Side-chain replacements in a minibinder against sigma-54

The target is the bacterial RNA polymerase subunit sigma-54, possibly a single domain of it.

Target sequence: MQKPVQVTFRNLDRSEAIVDIVEEKASKLEHYFDQIISCHVVIEKPHKHQHKGEHFHVRVDIKVPNTEIVTGRDPEQDTRHVDLHSAINDAFEASTRRLKAHVDRLQGL

Starting binder sequence: GPETEDEILETFLRISRALARDLRRALEEAGGDPEARREAIAEYLRAFRHIKQEFLERLRRAQ

Predicted starting complex, target first:
């Protein structure tokens, strides 16, 4: 990766462990496709809403040649993740699927 | 290439140390507040459970 993984925390304290986890998951993406230009991860805890407790949202923005692969664009729609680690896992699983589809298209598969 | 058991262990240890540092910081911020202390410990245990499960599975696959 040409730039380090950037991890942004919104409305929650920065966590060394979470940064390490995200960096590990990003390195696995780079192992799969070595032309990733950058990866920016936004981790957010939207302020309390009337009908729900605390929920987490994770956005992953992967820049590759000629395009960007973005998951998690709408934090208000993500009501399933009361657990930050589950949110991170699901975001990276979705990003991995989209990256694999992109790579398949590049290779004519 | 495929991950070795040594690489998996080193990653697990690094993340585990970061979790411990996060817990220590959260406990310092909580001071004597019992609710804040319980929440810090619960978050640590939740995070550690996820990491343990992930890394046990990675070790199994590396055999």
């Amino acid at each position: 990766m040409q730039k380090p993984v950037q991890v942004t925390f919104r409305n929650l304290d920065r966590s060394e462990a979470i940064v390490d986890i995200v960096e590990e998951k990003a390195s696995k993406l780079e192992h799969y496709f070595d032309q990733i230009i950058s990866c920016h991860v936004v981790i957010e805890k939207p302020h309390k809403h009337q009908h729900k407790g605390e929920h987490f949202h994770v956005r992953v923005d992967i820049k590759v040649p000629n395009t960007e692969i973005v998951t998690g664009r709408d934090p208000e729609q993500d009501t399933r993740h009361v657990d930050l680690h589950s949110a991170i896992n699901d975001a990276f699983e979705a990003s991995t699927r989209r990256l694999k589809a992109h790579v398949d298209r590049l290779q004519g598969l | 290439g495929p991950e070795t058991e040594d690489e998996i262990l080193e990653t697990f240890l690094r993340i585990s140390r970061a979790l411990a540092r996060d817990l220590r910081r959260a406990l310092e911020e909580a001071g004597g507040d019992p609710e804040a202390r319980r929440e810090a410990i619960a978050e640590y245990l939740r995070a550690f459970r996820h990491i343990k499960q992930e890394f046990l599975e990675r070790l199994r696959r590396a055999q």

All structures described here are computed models of the binder with its target, and all binding outcomes are predictions drawn from them rather than measurements.

The first design makes the replacements Asp22Tyr + Ala47Gly in the starting binder. Per the model, they probably impair recognition severely. Asp22, in the binder's first helix, hydrogen-bonds to target Ser15 and the backbone of target Glu16 and Ala17, while Ala47, in its second helix, rests against target His85. Tyrosine cannot mimic a compact carboxylate, and glycine tends to loosen helices, so either could be responsible.

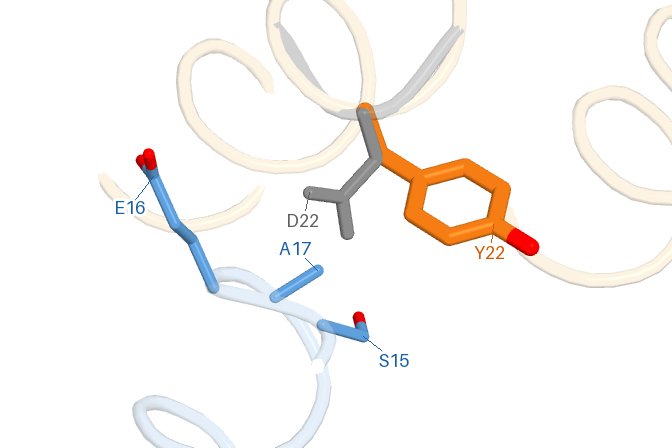
Asp22Tyr overlaid on the starting pose, with the old side chain gray, the new one orange, and target Ser15, Glu16 and Ala17 blue. Dashes in these pictures mark polar contacts in a single prediction; the text goes by what most predictions agree on, which may be fewer bonds.

The Ala18Glu + Leu19Ile variant seems, in the prediction, to bind far less strongly than the starting binder, which remains the current lead. Both original residues lie against target Ala17, and binder Ala18 also meets target Glu16. The variant has no reliable placement, but an added carboxylate beside that glutamate is a plausible liability.

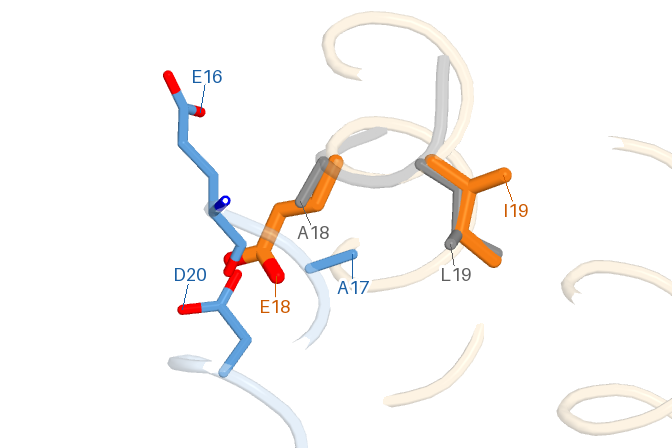
Ala18Glu + Leu19Ile overlaid on the earlier pose, with target Glu16, Ala17 and Asp20.

Under Ala18Phe + Ala47Ser, predicted affinity falls steeply. Two small contact residues change together, and the resulting complex is uncertain. A phenyl ring may not fit where the methyl of binder Ala18 meets the target helix, although this design cannot separate its effect from the serine's.

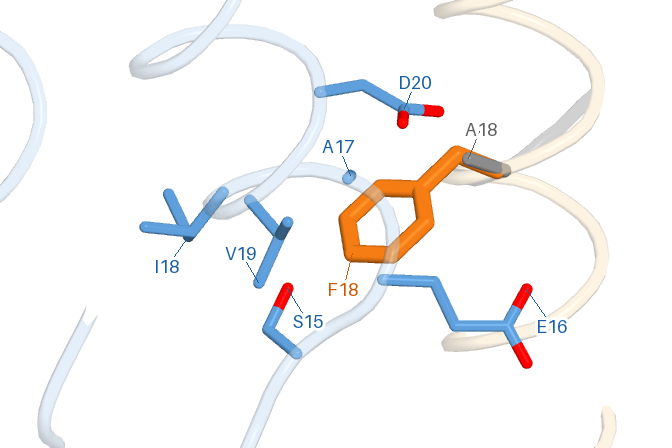
Ala18Phe overlaid on the earlier pose, beside target Ser15 through Asp20.

Per the model, Thr11Val + Arg61Ala probably enhances recognition, and this design becomes the current lead. Valine in the first helix lies against target Glu24 as threonine did, with a methyl in place of the hydroxyl. Binder position 61 makes no lasting contact before or after. The contacts thus explain neither the gain nor which replacement supplies it.

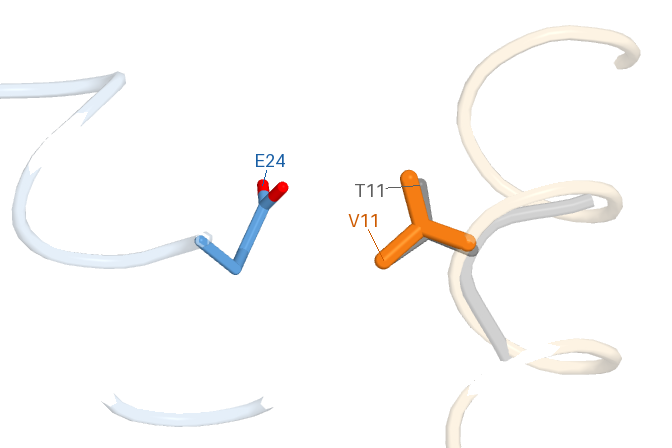
Thr11Val beside target Glu24.

The Glu3Trp variant is predicted to bind much less strongly than the current lead. Glu3, in the binder's opening loop, sits near the like charge of target Glu24, so its removal might look helpful. Yet the tryptophan variant finds no dependable binding arrangement, and the old contact does not reveal why.

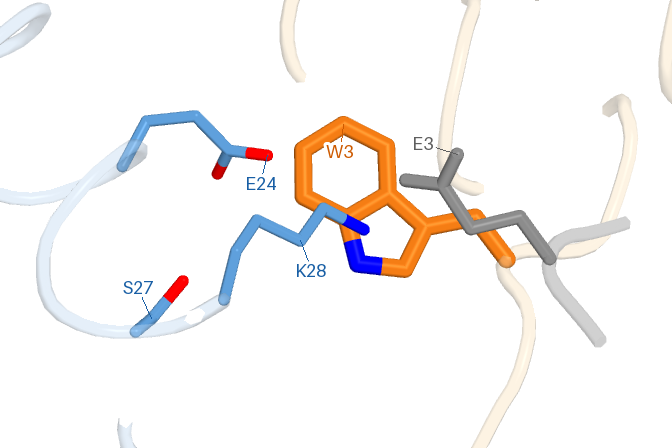
Glu3Trp overlaid on the earlier pose, with target Glu24, Ser27 and Lys28.

Under Arg21Met, computed affinity moves downward. Arg21 in the first helix forms a salt bridge with target Glu16, whereas neutral methionine has no steady partner. Binder Ala18 and Arg25 also lose their contacts with that glutamate, and binder Asp22 loses its bond to the backbone of target Ala17. Elsewhere, binder Arg14 gains a bridge to target Asp20, and binder Glu43 nears the like-charged target Asp83. Arginine at position 21 appears to steady its neighbors.

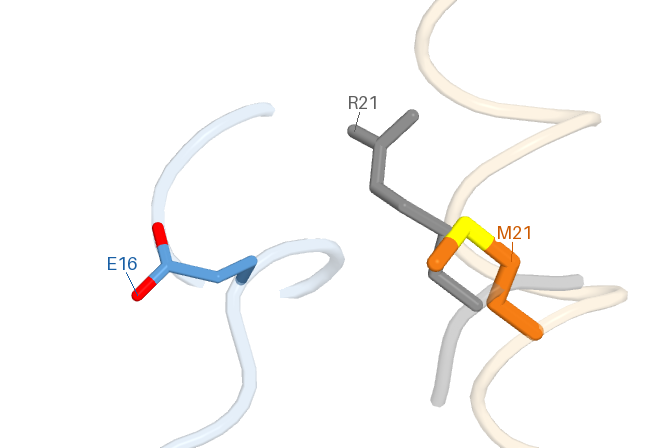
Arg21Met beside target Glu16.

According to the model, Arg25Ala + Glu54Asp probably does great harm to recognition. Binder Arg25 pairs with target Glu16, and binder Glu54 with target Lys25. Alanine removes the first charge and aspartate shortens the reach of the second, so a salt bridge on each helix is at risk, though the new contacts cannot be assigned with confidence.

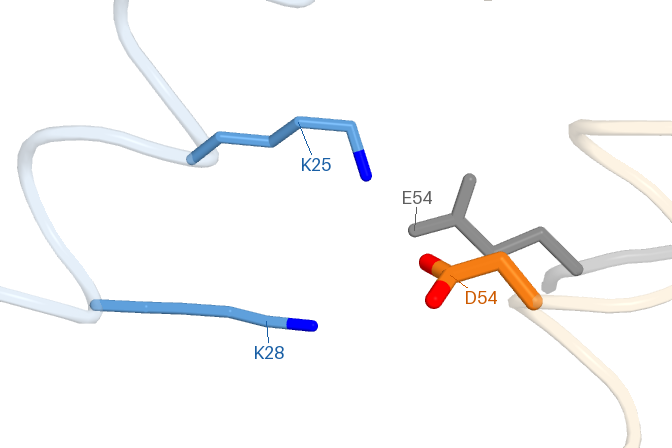
Glu54Asp with target Lys25 and Lys28.

It seems from the prediction that the Leu19Pro + Arg46His variant binds far more weakly than the current lead. Binder Leu19 rests on target Ala17, while binder Arg46 only grazes target Asp83. No clear complex emerges. Proline is the likelier culprit, since it lacks the backbone hydrogen that the middle of a helix needs.

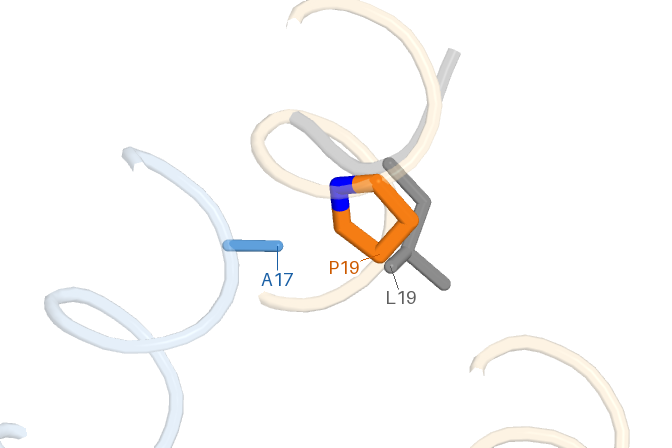
Leu19Pro overlaid on the earlier pose, with target Ala17.

With Leu45Glu + Ala47Ser, modelled affinity moves upward, and both replacements join the current lead. Binder Ser47 keeps alanine's packing against target His85 and adds a hydrogen bond to it, at little cost in bulk. Binder Asp22 also comes to rest against target Glu16 despite their like charges. Binder position 45 has no steady target contact in either form. The new bond is an attractive explanation, although serine is not tested alone. Its acceptance here also points to phenylalanine as the trouble in Ala18Phe + Ala47Ser.

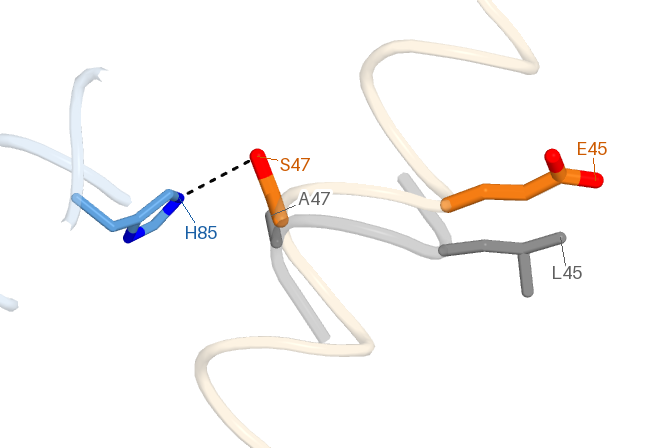
Leu45Glu + Ala47Ser with target His85.

Per the model, Glu3Arg + Arg14Glu probably impairs recognition severely. Both binder positions lie near target Glu24, with Glu3 presenting a like charge and Arg14 forming a salt bridge. The exchange preserves net charge but leaves the binding geometry unresolved. A cation on a loop may be a poor substitute for one held on a helix.

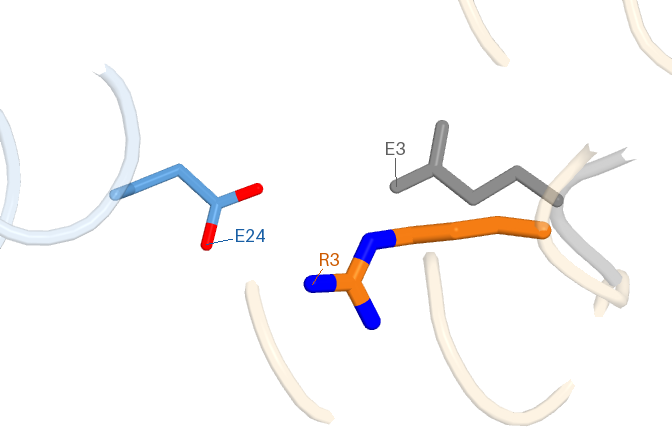
Glu3Arg overlaid on the earlier pose, with target Glu24.

The Ala18Met + Arg21Tyr variant is expected to bind far less strongly than the current lead. Methionine adds bulk where alanine fits against target Glu16 and Ala17, and tyrosine cannot replace arginine's salt bridge to that glutamate. The model gives no trustworthy new contacts, but both liabilities echo earlier designs.

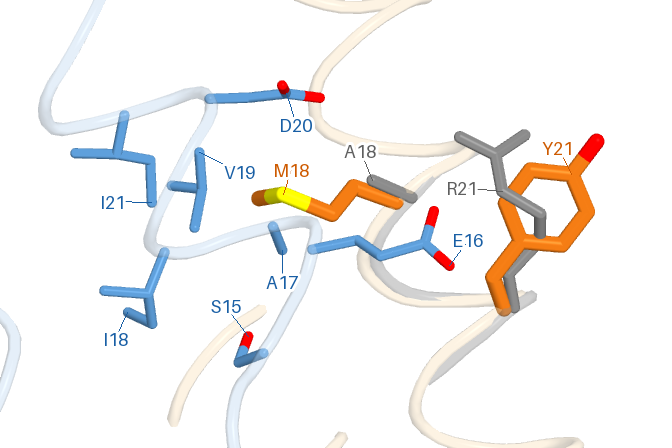
Ala18Met + Arg21Tyr overlaid on the earlier pose, beside target Ser15 through Ile21.

Under Val11Lys + Asp22Ile, predicted affinity drops sharply. Lysine could in principle pair with target Glu24, which valine touches, but no settled complex supports that idea. Isoleucine's side chain cannot accept the hydrogen bonds that aspartate receives from target Ser15 and the adjoining backbone, and this loss may dominate.

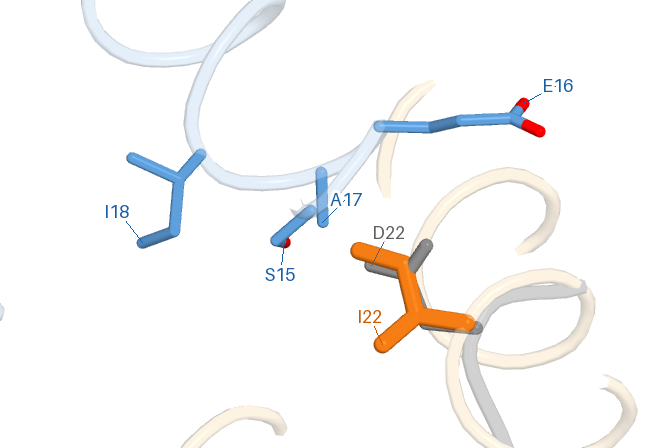
Asp22Ile overlaid on the earlier pose, beside target Ser15 through Ile18.

The model indicates that Arg14Glu + Arg25Lys probably weakens recognition greatly. The original arginines pair with target Glu24 and Glu16, respectively. Lysine retains a positive charge, whereas glutamate would turn attraction into repulsion. The variant's placement is uncertain, but suspicion falls on Arg14Glu, now shared by two unfavorable designs.

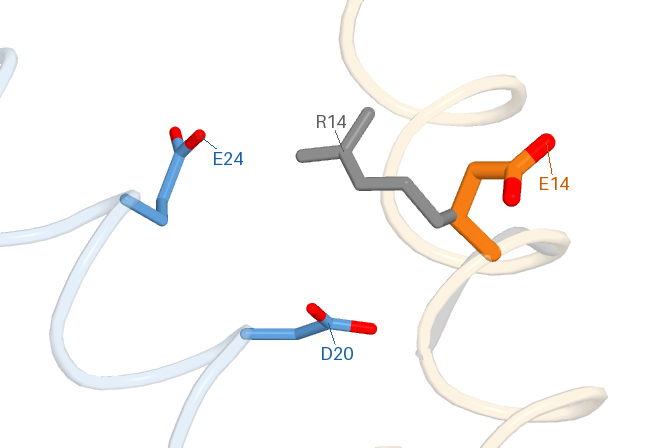
Arg14Glu overlaid on the earlier pose, with target Asp20 and Glu24.

The Gly1Ser variant seems, by computation, to bind about as strongly as the current lead, and is not retained. Neither residue at the binder's amino terminus makes a lasting target contact, so the added hydroxyl has no evident role.

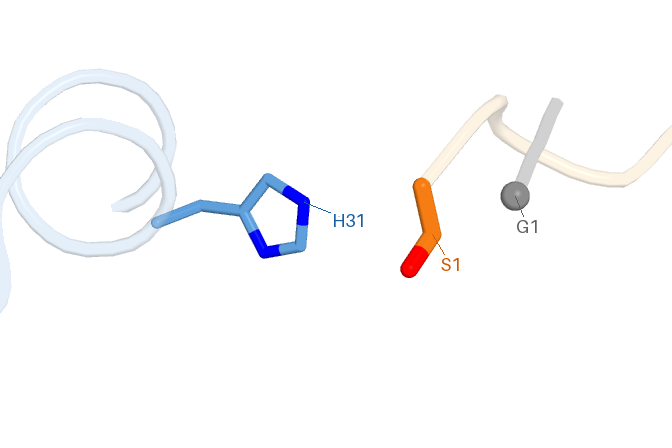
Gly1Ser with target His31.

Under Leu19Phe, computed affinity moves far downward. The ring keeps leucine's contact with target Ala17 and also reaches target Ile21, but binder Ser47 loses its hydrogen bond to target His85. Extra bulk on the first helix may shift the seating of the second, so more local packing need not mean a better interface.

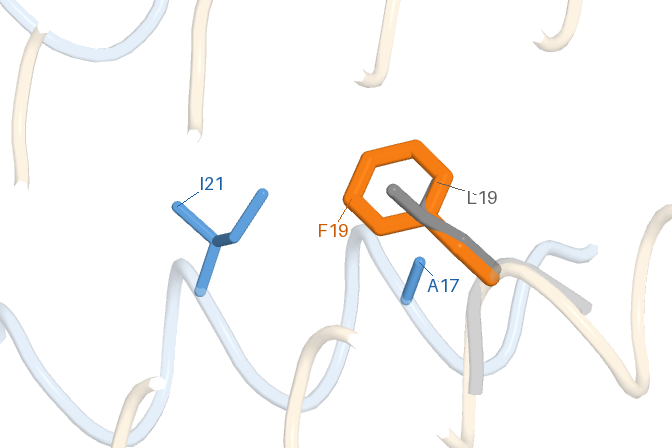
Leu19Phe with target Ala17 and Ile21.

Per the model, Arg25Gln + His50Asp probably damages recognition badly. Glutamine gives up the charge that pairs with target Glu16. Aspartate replaces a ring lying against target His85 and would bring negative charge near target Asp83. Either could explain the result, and the modelled complex is too uncertain to decide.

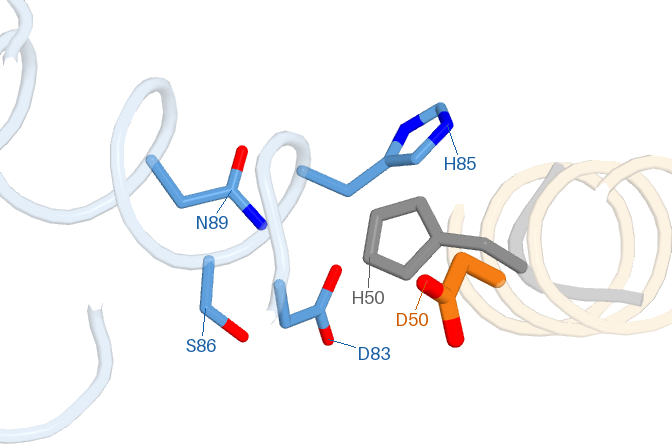
His50Asp with target Asp83, His85, Ser86 and Asn89.

The Glu29Lys variant is predicted to bind more strongly than the current lead, and takes its place. Glu29, late in the binder's first helix, faces the like charge of target Asp13. Lysine converts this apparent repulsion into a salt bridge, and binder Arg25 gains packing against target Glu16. As the only replacement, the charge reversal can take the credit.

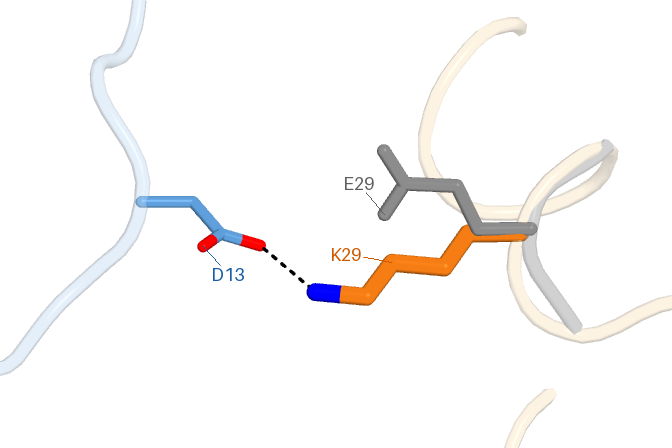
Glu29Lys beside target Asp13.

Under Glu43Asp, modelled affinity scarcely moves, and the current lead stands. Neither acid at this second-helix position engages the target steadily, which fits the indifference to a shorter side chain.

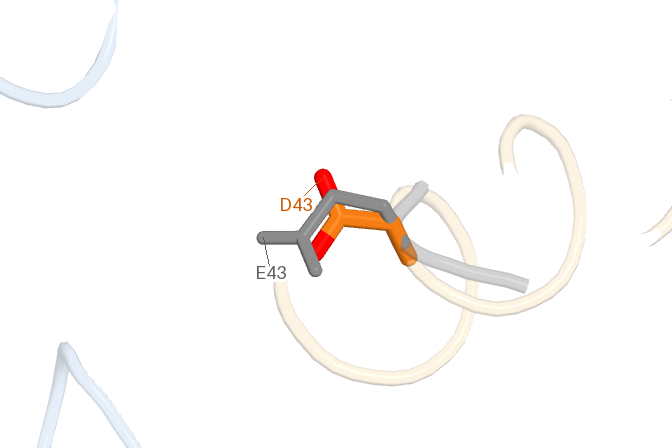
Glu43Asp, with no target residue near enough to be drawn.

Per the model, Gly1Ser + Leu19Ala probably leaves recognition intact, and the pair is not carried forward. The binder's terminus remains unengaged. Alanine only brushes target Ala17, and binder Ile51 loses its packing against target Ile21 and His85, yet these losses carry no evident cost. Binder position 19 appears to tolerate shrinking better than enlargement.

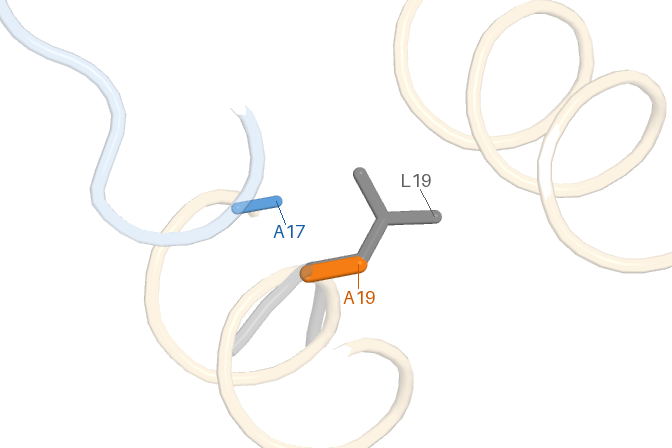
Leu19Ala beside target Ala17.

The best design overall carries Thr11Val + Glu29Lys + Leu45Glu + Ala47Ser + Arg61Ala. It is predicted to bind far better than the starting binder, with a confidently modelled interface.

Final binder sequence: GPETEDEILEVFLRISRALARDLRRALEKAGGDPEARREAIAEYERSFRHIKQEFLERLRAAQ

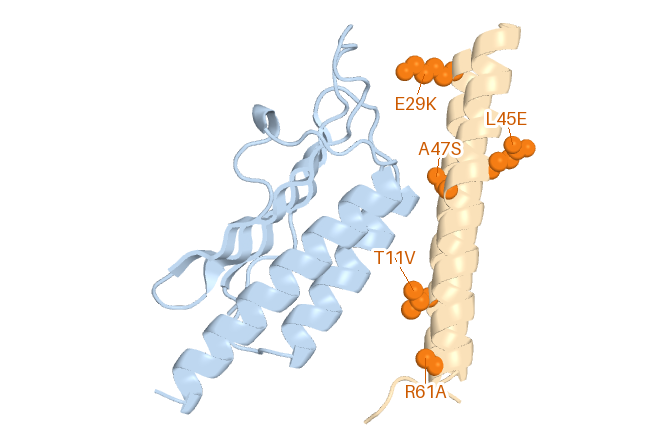
The whole final complex, with the target pale blue, the binder pale orange and the side chains that differ from the start as orange spheres.

The predictions favor a binder whose first helix presents positive charges to the target's acids: Arg14 to target Glu24, Arg21 and Arg25 to target Glu16, and Lys29 to target Asp13. Single replacements support this most directly at positions 21 and 29. Among these cations, binder Asp22 supplies a short hydrogen-bond acceptor for target Ser15 and the backbone at the start of the target helix. Binder Val11, Ile15, Ala18 and Leu19 provide nonpolar packing, with position 18 apparently best kept small.

On the binder's second helix, the favored arrangement surrounds target His85 with a small hydroxyl at Ser47, a ring at His50 and a hydrophobic side chain at Ile51. Binder Glu54 and Arg58 add salt bridges to target Lys25 and Glu24, respectively. The predictions argue against tryptophan at binder position 3, phenylalanine at 19 and loss of the charge at 21. Less directly, since the evidence comes from paired replacements, they discourage bulk at 18, acids at 14 or 50, neutral residues at 25, removal of Asp22, and proline or glycine within the contact helices.